# Fitting a nanobody to the mixed surface of Helper of Tim protein 13

This site on the yeast Helper of Tim protein 13 places oily side chains beside acidic ones, with polar loops nearby. Covering nonpolar surface is usually favorable, but pulling water away from a charged group is costly unless a new partner takes its place. A binder here faces both problems at once.

The target sequence: MIETAIYGKTVDDQSRCVHWHLPKDVIAIRFKCCDKYYACFECHQELSSHPLEKYDLLDDANKHLIICGVCRHEMTFAEYYDYNSNLICPNCRSPFNPGCKLHYHLYFQNPPPAMC

The starting binder, a 125-residue nanobody: QVQLVESGGGSVQAGGSLRLSCVASGDVDSILMMGWFRQAPGKEREGVAALIVDTGYAYYADSVKGRFTVSLDNAKNTVYLQMNSLKPEDTALYYCAAELRRPGQSSGRNANMYWGQGTQVTVSA

This is the structural model for those sequences.
Amino acid sequence: MIETAIYGKTVDDQSRCVHWHLPKDVIAIRFKCCDKYYACFECHQELSSHPLEKYDLLDDANKHLIICGVCRHEMTFAEYYDYNSNLICPNCRSPFNPGCKLHYHLYFQNPPPAMC
Amino acid sequence: QVQLVESGGGSVQAGGSLRLSCVASGDVDSILMMGWFRQAPGKEREGVAALIVDTGYAYYADSVKGRFTVSLDNAKNTVYLQMNSLKPEDTALYYCAAELRRPGQSSGRNANMYWGQGTQVTVSA
């Protein structure tokens, strides 16, 4: 049995952490420098000692870069970004916090413009 | 399954413009994202622009922002790349790519991408 790990200062098993723990704060992001999912940017910066490297939303468009903390379903950025404000997990339908709060520029190279 | 066919490539002098087209056929209702990638000889393939089909949300590599525009004509299942203010460093084989929605669960680290054959763009000084 293999389940993809989510790293961070988590407060539950659904990727909520000491920094972001609203009910919809259930995703984690994969970092290029270590190829690990962390619950948030701050968790990665506090727990890692290596230089930050970010996946590129274009060059890495086919890679799974986001994981649902509820069901562990992995997604590309396009799969994560649902039709308009319908940010939900395509597997378990758990709602995700809207993209404005994720600060994409902290996680990815070539971040999209503001999504609000 | 989708098939992607690019067209519109060619040769142009620096500062010129070209418009690339990519027509999708097959299971087009399942397309989630369409994008443009490019590869110059001796270099790795790089992403240029992408568009999420249902929202029209577009995003670009820093090297082309302000010069290139991706757009979609849903009625023709065609994505375009308008390339303005072309530079010699834009010379490459340009590929259209698509990601399909996954109706069931998928494992592994990567989604399957569908690719066109490529169309050559050459920008002379």

All structures and binding effects described here are computed, and none has been measured. Residues are numbered sequentially along each chain, not by an antibody scheme. Each trial mutates the template, meaning the best design so far, and is compared with it.

The binder begins with its CDR1 and CDR2 loops against the target's helix around A78 and Y81, while CDR3 runs past the target's N62 and H64.

## Trial 1: D54→M, G108→S, A111→Q

Binder D54 grazes target Y83, while the backbones of binder G108 and A111 hydrogen-bond to target H64 and N62, respectively. Introducing these mutations leaves predicted affinity about the same, and the template stays.

M54 rests against target Y83 and N84, but both backbone bonds disappear, as does the salt bridge from binder R109 to target D35. Gains and losses may cancel.

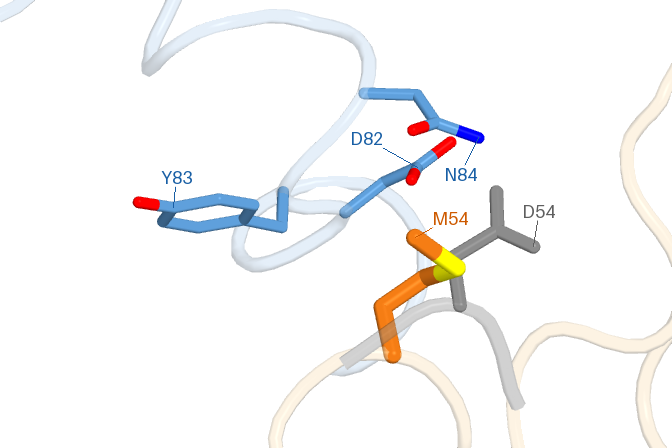
Binder D54→M, with the old side chain gray, the new one orange, and target D82, Y83 and N84 blue. Each close-up shows one of several predicted models, with close polar atoms joined by dashes; only those that persist from model to model count as bonds in the text.

## Trial 2: L32→H, R102→H, Q105→K

Binder L32 lies against target A78 and E79. Binder R102 pairs with target E79 and hydrogen-bonds to target H64, H73 and E74, while binder Q105 brushes target N91. In predicted binding, the variant falls far short of the template and is dropped.

No reliable bound arrangement emerges. Histidine, shorter than arginine and usually neutral, may fail to sustain R102's network, but no mutation is isolated.

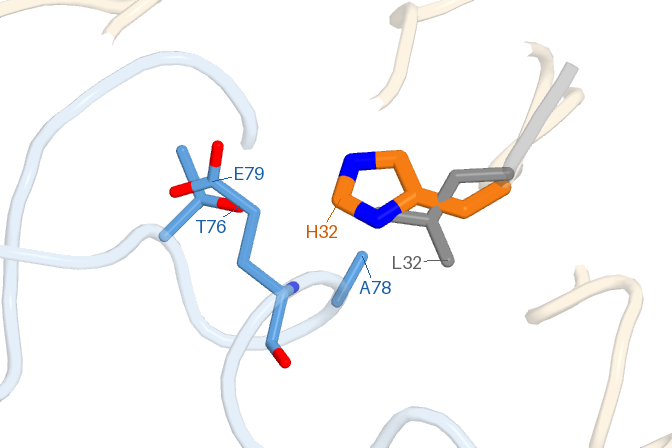
Binder L32→H beside target T76, A78 and E79.

## Trial 3: L32→K, Y59→D, R109→Y

Binder L32 covers target A78 and E79, binder Y59 meets target L57, L58, F77 and P112, and binder R109 pairs with target D35. There is reason to expect that these mutations make binding much weaker, so none is kept.

The variant cannot be placed with confidence. One plausible cost is putting aspartate's charge against an oily patch.

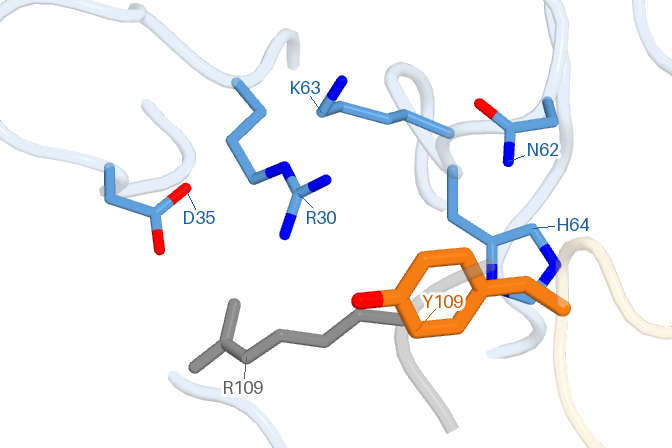
Binder R109→Y, laid onto the template's pose, near target R30, D35 and H64.

## Trial 4: L32→M, D54→F, Y59→F

Binder L32 touches target A78 and E79, binder D54 skims target Y83, and binder Y59 covers the oily patch. Predicted affinity for this variant goes down, and the template stands.

M32 shifts to target E79 and D82, and F54 reaches target D82 and N84. F59 keeps target L57 and L58 but loses F77 and P112, while binder Y57 loses its hydrogen bond to target P113. CDR2 may sit less snugly.

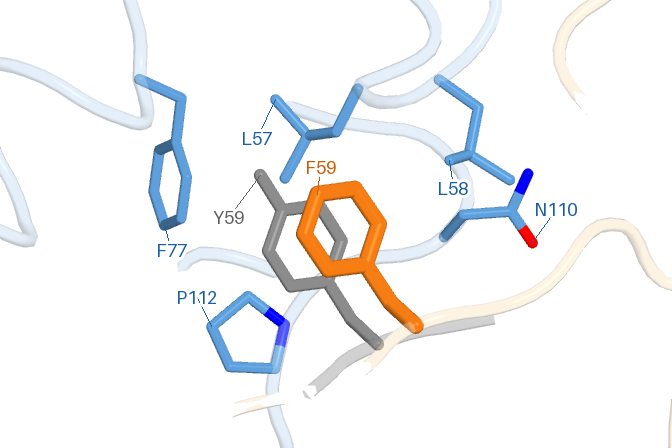
Binder Y59→F among target L57, L58, F77 and P112.

## Trial 5: D54→N, G108→N, A111→K

Consider these replacements for binder D54, near target Y83, and binder G108 and A111, whose backbones bond to target H64 and N62. Predicted affinity is neither clearly raised nor lowered, so the template is retained.

N54 hydrogen-bonds to target D82, and binder Y57 gains target F77 and Y104. These gains may offset a looser CDR3, where N108, R109 and K111 lack the earlier bonds.

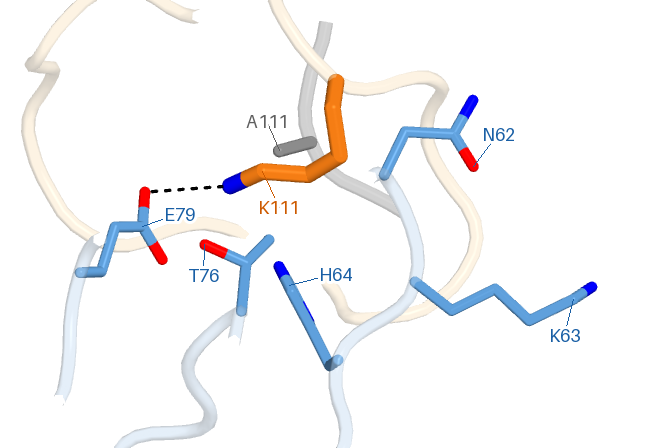
Binder A111→K near target N62, H64 and E79.

## Trial 6: D54→R, S107→T, N110→Y

Binder D54 only grazes target Y83, binder S107 has no stable partner, and binder N110 skims target N62, K63 and H64. Grafting these mutations onto the template improves its predicted grip, and all three carry forward.

R54 forms a salt bridge with target D82, Y110 lies against target N62 and K63, and T107 makes only glancing contacts. The CDR3 backbone gains bonds to target E74. Matching an acid with a positive charge and covering more of the loop probably both help, though their shares are unknown.

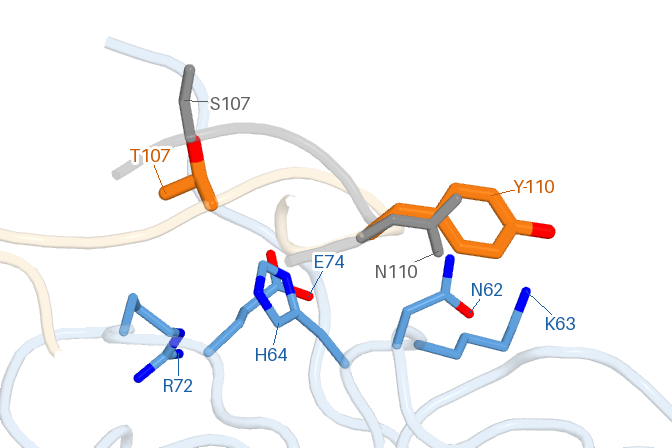
Binder N110→Y and S107→T with target N62, K63, H64, R72 and E74.

## Trial 7: L32→I, Y57→K, G108→E

In the new template, binder L32 touches target A78, E79 and D82, binder Y57 meets target Y81 and P112, and binder G108 bonds to target H64 and E74. Introducing these mutations decreases predicted affinity, and they are discarded.

I32 preserves leucine's contacts, but K57 loses target P112 and E108 loses the backbone bonds. The missing ring or glycine's lost flexibility could be responsible.

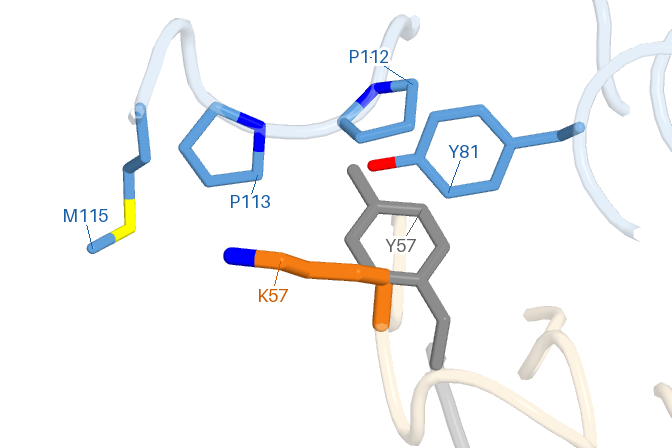
Binder Y57→K beside target Y81, P112 and P113.

## Trial 8: Y57→E, G104→I, Y110→A

Binder Y57 rests on target Y81 and P112, binder G104 brushes target H73 and N91, and binder Y110 covers target N62 and K63. The variant's modelled binding greatly underperforms the template, which remains.

Its position on the target is too uncertain to interpret. Removing two contacting rings at once is a plausible cause.

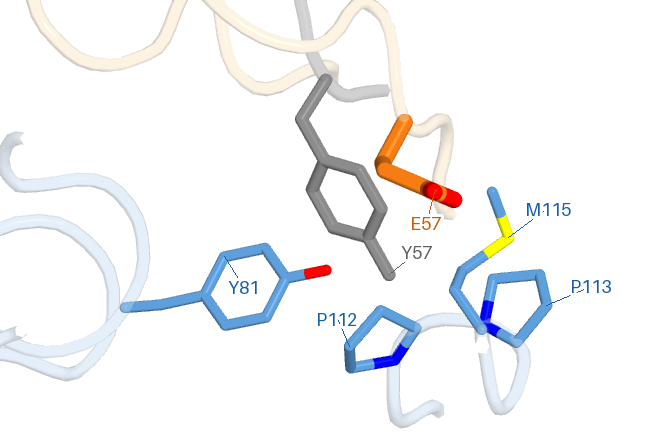
Binder Y57→E near target Y81, P112 and M115.

## Trial 9: R54→I, Y57→R, A111→Y

Binder R54 pairs with target D82, binder Y57 spans target Y81 and P112, and binder A111 shares a backbone bond with target N62. These mutations are expected to make binding much weaker and are not adopted.

Y111 preserves the backbone bond, but I54 cannot form the salt bridge and R57 retains only target Y81. Weakening two CDR2 contacts together likely contributes.

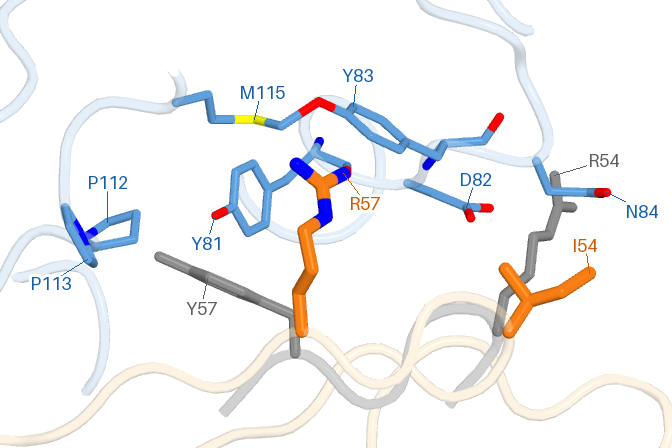
Binder Y57→R and R54→I with target Y81, D82 and P112.

## Trial 10: A50→V, Y59→F, E99→S

Binder A50 just reaches target L58, and binder Y59 covers target L57, L58 and F77. Binder E99 hydrogen-bonds to target T76 but lies near the like charge of target E79. Predicted affinity for the variant goes down, leaving the template in place.

V50 presses against target L58 and F59 adds target P112, while S99 loses hold of the target. Extra nonpolar contact may not repay the loss of the T76 contact or of tyrosine's hydroxyl.

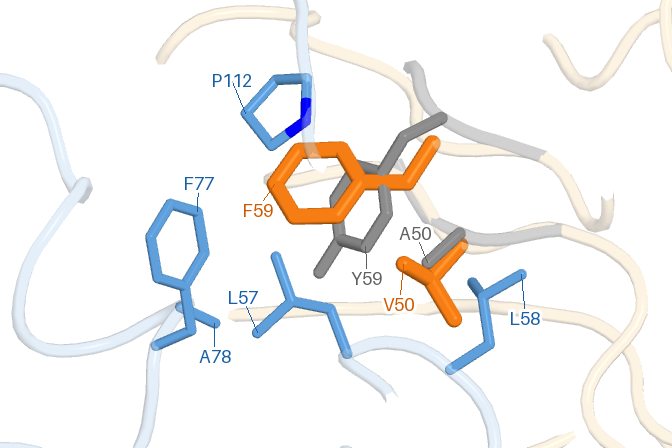
Binder Y59→F and A50→V with target L57, L58, F77 and P112.

## Trial 11: E99→M, A111→T, M113→L

Consider these changes to binder E99, beside target T76 and E79, and binder A111 and M113, both touching target N62. Relative to the template, predicted affinity is raised, and this variant becomes the template.

M99 lies against target T76 and E79. T111 keeps the backbone bond and adds hydrogen bonds to target H64 and E79, while L113 still meets target N62. The likely benefit is that target E79 loses a repelling neighbor and gains a hydroxyl partner. Unlike serine, methionine removes the charge while preserving contact.

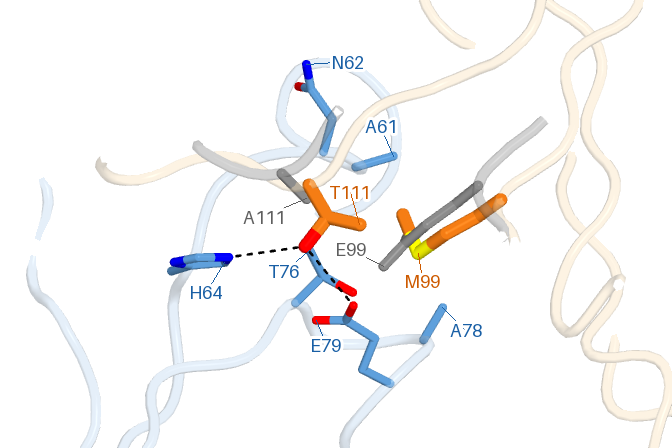
Binder E99→M and A111→T with target N62, H64, T76 and E79.

## Trial 12: M33→Y, T55→A, G108→S

Binder M33 and T55 rest on target A78 and Y81, respectively, and binder G108 now only grazes target H64. Grafting these mutations onto the template leaves its predicted grip essentially unchanged, so they are not kept.

Y33 adds target A61, A55 keeps target Y81, and S108's backbone bonds to target H64. Losses elsewhere, including binder Y59's contact with target F77, may balance these gains.

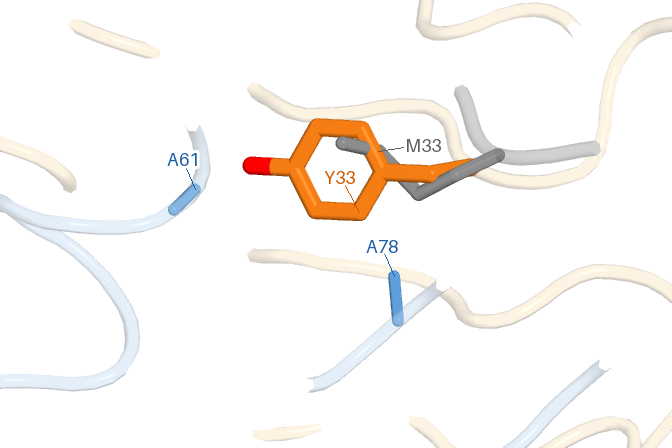
Binder M33→Y beside target A61 and A78.

## Trial 13: Y59→T, R101→G, R109→L

Binder Y59 covers the oily patch, while binder R101 and R109 form salt bridges with target D82 and D35, respectively. Introducing these mutations sharply decreases predicted affinity, and the template holds.

T59 bonds to the backbone of target N110 but retains only L58 of the target's patch. Both salt bridges vanish, although L109 keeps a backbone bond to target H64. Lost packing and lost charge pairing probably add up.

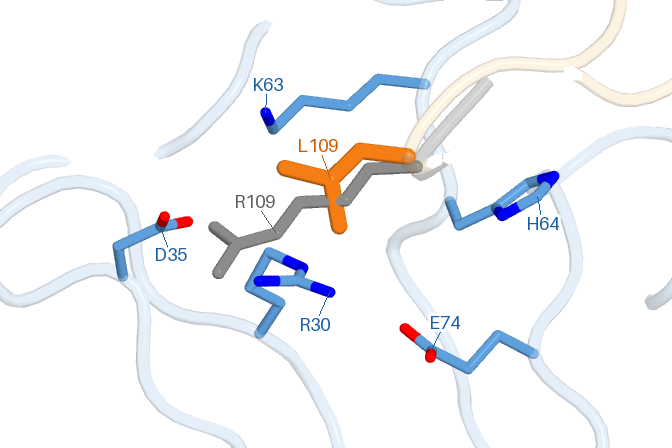
Binder R109→L near target R30, D35, K63 and H64.

## Trial 14: A50→W, R109→Y, T111→L

Binder A50 brushes target L58, binder R109 pairs with target D35, and binder T111 hydrogen-bonds to target H64 and E79. The variant's computed binding falls far below the template's, and it is set aside.

W50 gains contact with target L58 and A61, but Y109 scarcely reaches the target. L111 lies against target T76 and E79 with no hydroxyl to offer. Covering an acid while removing its hydrogen bond may be part of the cost.

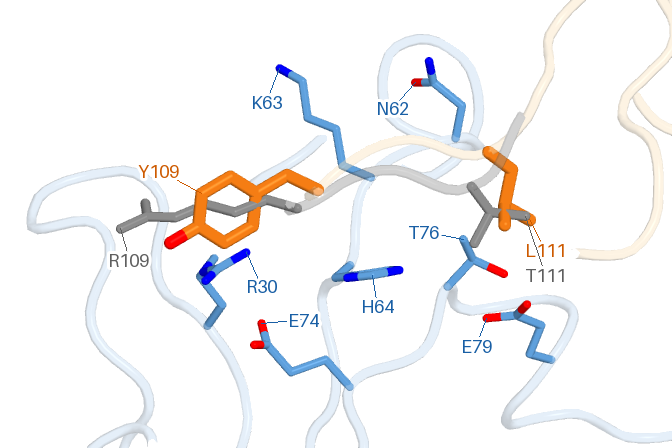
Binder T111→L and R109→Y with target N62, H64, T76 and E79.

## Trial 15: Y57→S, G108→Y, L113→E

Binder Y57 now touches target F77, Y81 and P112 and bonds to the backbone of target P113. Binder G108 skims target H64, and binder L113 meets target N62. There is reason to expect much weaker binding from these mutations, so the template stays.

S57 retains only target Y81, Y108 and E113 make faint contact, and binder R109 loses its salt bridge. Serine is probably too small to replace the ring, though the CDR3 changes may also matter.

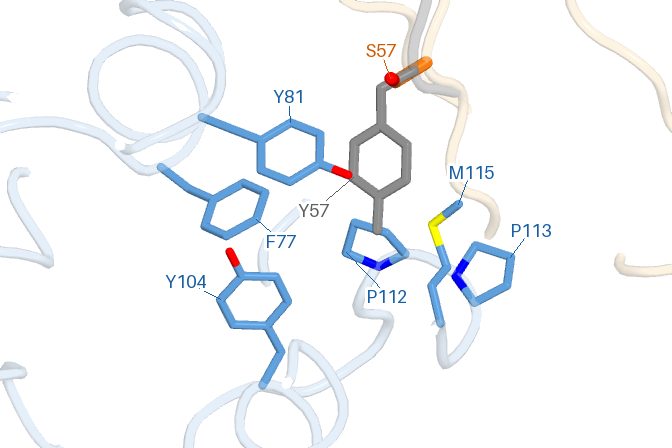
Binder Y57→S among target F77, Y81, P112 and P113.

## Trial 16: R54→K, R101→K, T111→A

Binder R54 and R101 both pair with target D82, and binder T111 bonds to target H64 and E79. Predicted affinity for this variant goes down, and it is not kept.

K54 touches target D82 and hydrogen-bonds to target N86, but neither lysine forms the salt bridge. A111 keeps only its backbone bond. Arginine's reach and broad charged tip may matter beyond charge alone, although the missing hydroxyl could equally explain the decline.

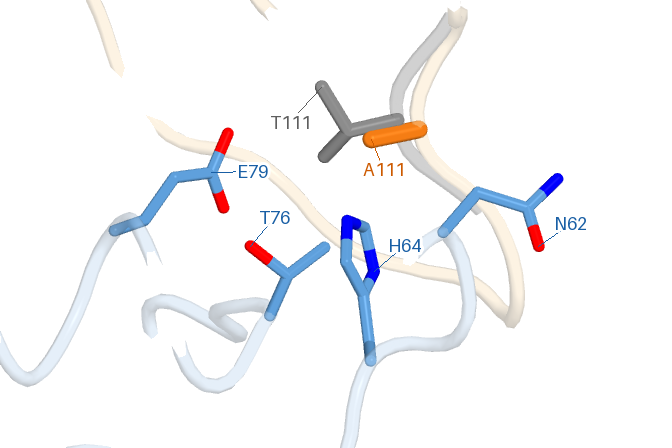
Binder T111→A beside target N62, H64, T76 and E79.

## The resulting design

The best design comes from trial 11 and carries D54→R, E99→M, S107→T, N110→Y, A111→T and M113→L. It is predicted to bind far better than the starting nanobody, with a confidently modelled interface.

Its sequence: QVQLVESGGGSVQAGGSLRLSCVASGDVDSILMMGWFRQAPGKEREGVAALIVRTGYAYYADSVKGRFTVSLDNAKNTVYLQMNSLKPEDTALYYCAAMLRRPGQSTGRYTNLYWGQGTQVTVSA

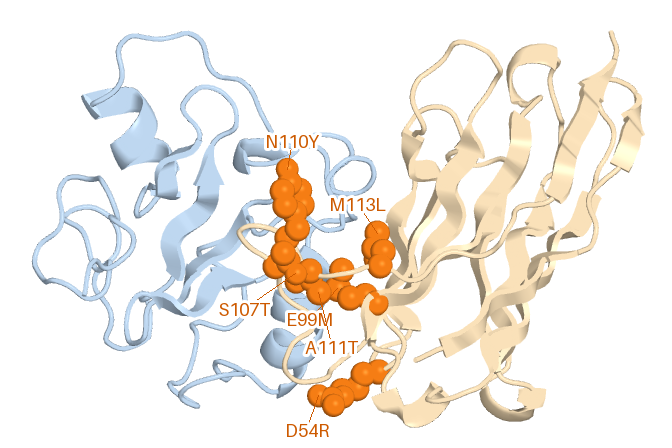
The whole final complex, with the target pale blue, the binder pale orange, and side chains that differ from the start as orange spheres.

## What this target wants from a binder

Because mutations always come in groups, preferences at single positions are inferences. On the target's nonpolar surface, formed by L57, L58, F77, Y81 and P112, the predictions favor tyrosines at binder positions 57 and 59. Every variant replacing either fares worse, even with phenylalanine at 59, as does every variant replacing binder L32.

Around the target's acids, they favor arginines at binder 54 and 101 facing target D82, with an uncharged, long side chain at binder 99 and a small hydroxyl-bearing one at 111 beside target E79. Binder Y110 appears to suit the target's N62 and K63. Binder R109 is worth keeping, although some variants lose its salt bridge without a net penalty.

The predictions discourage charged or small replacements for the tyrosines, an acid beside target E79, and added bulk that comes at the expense of polar partners.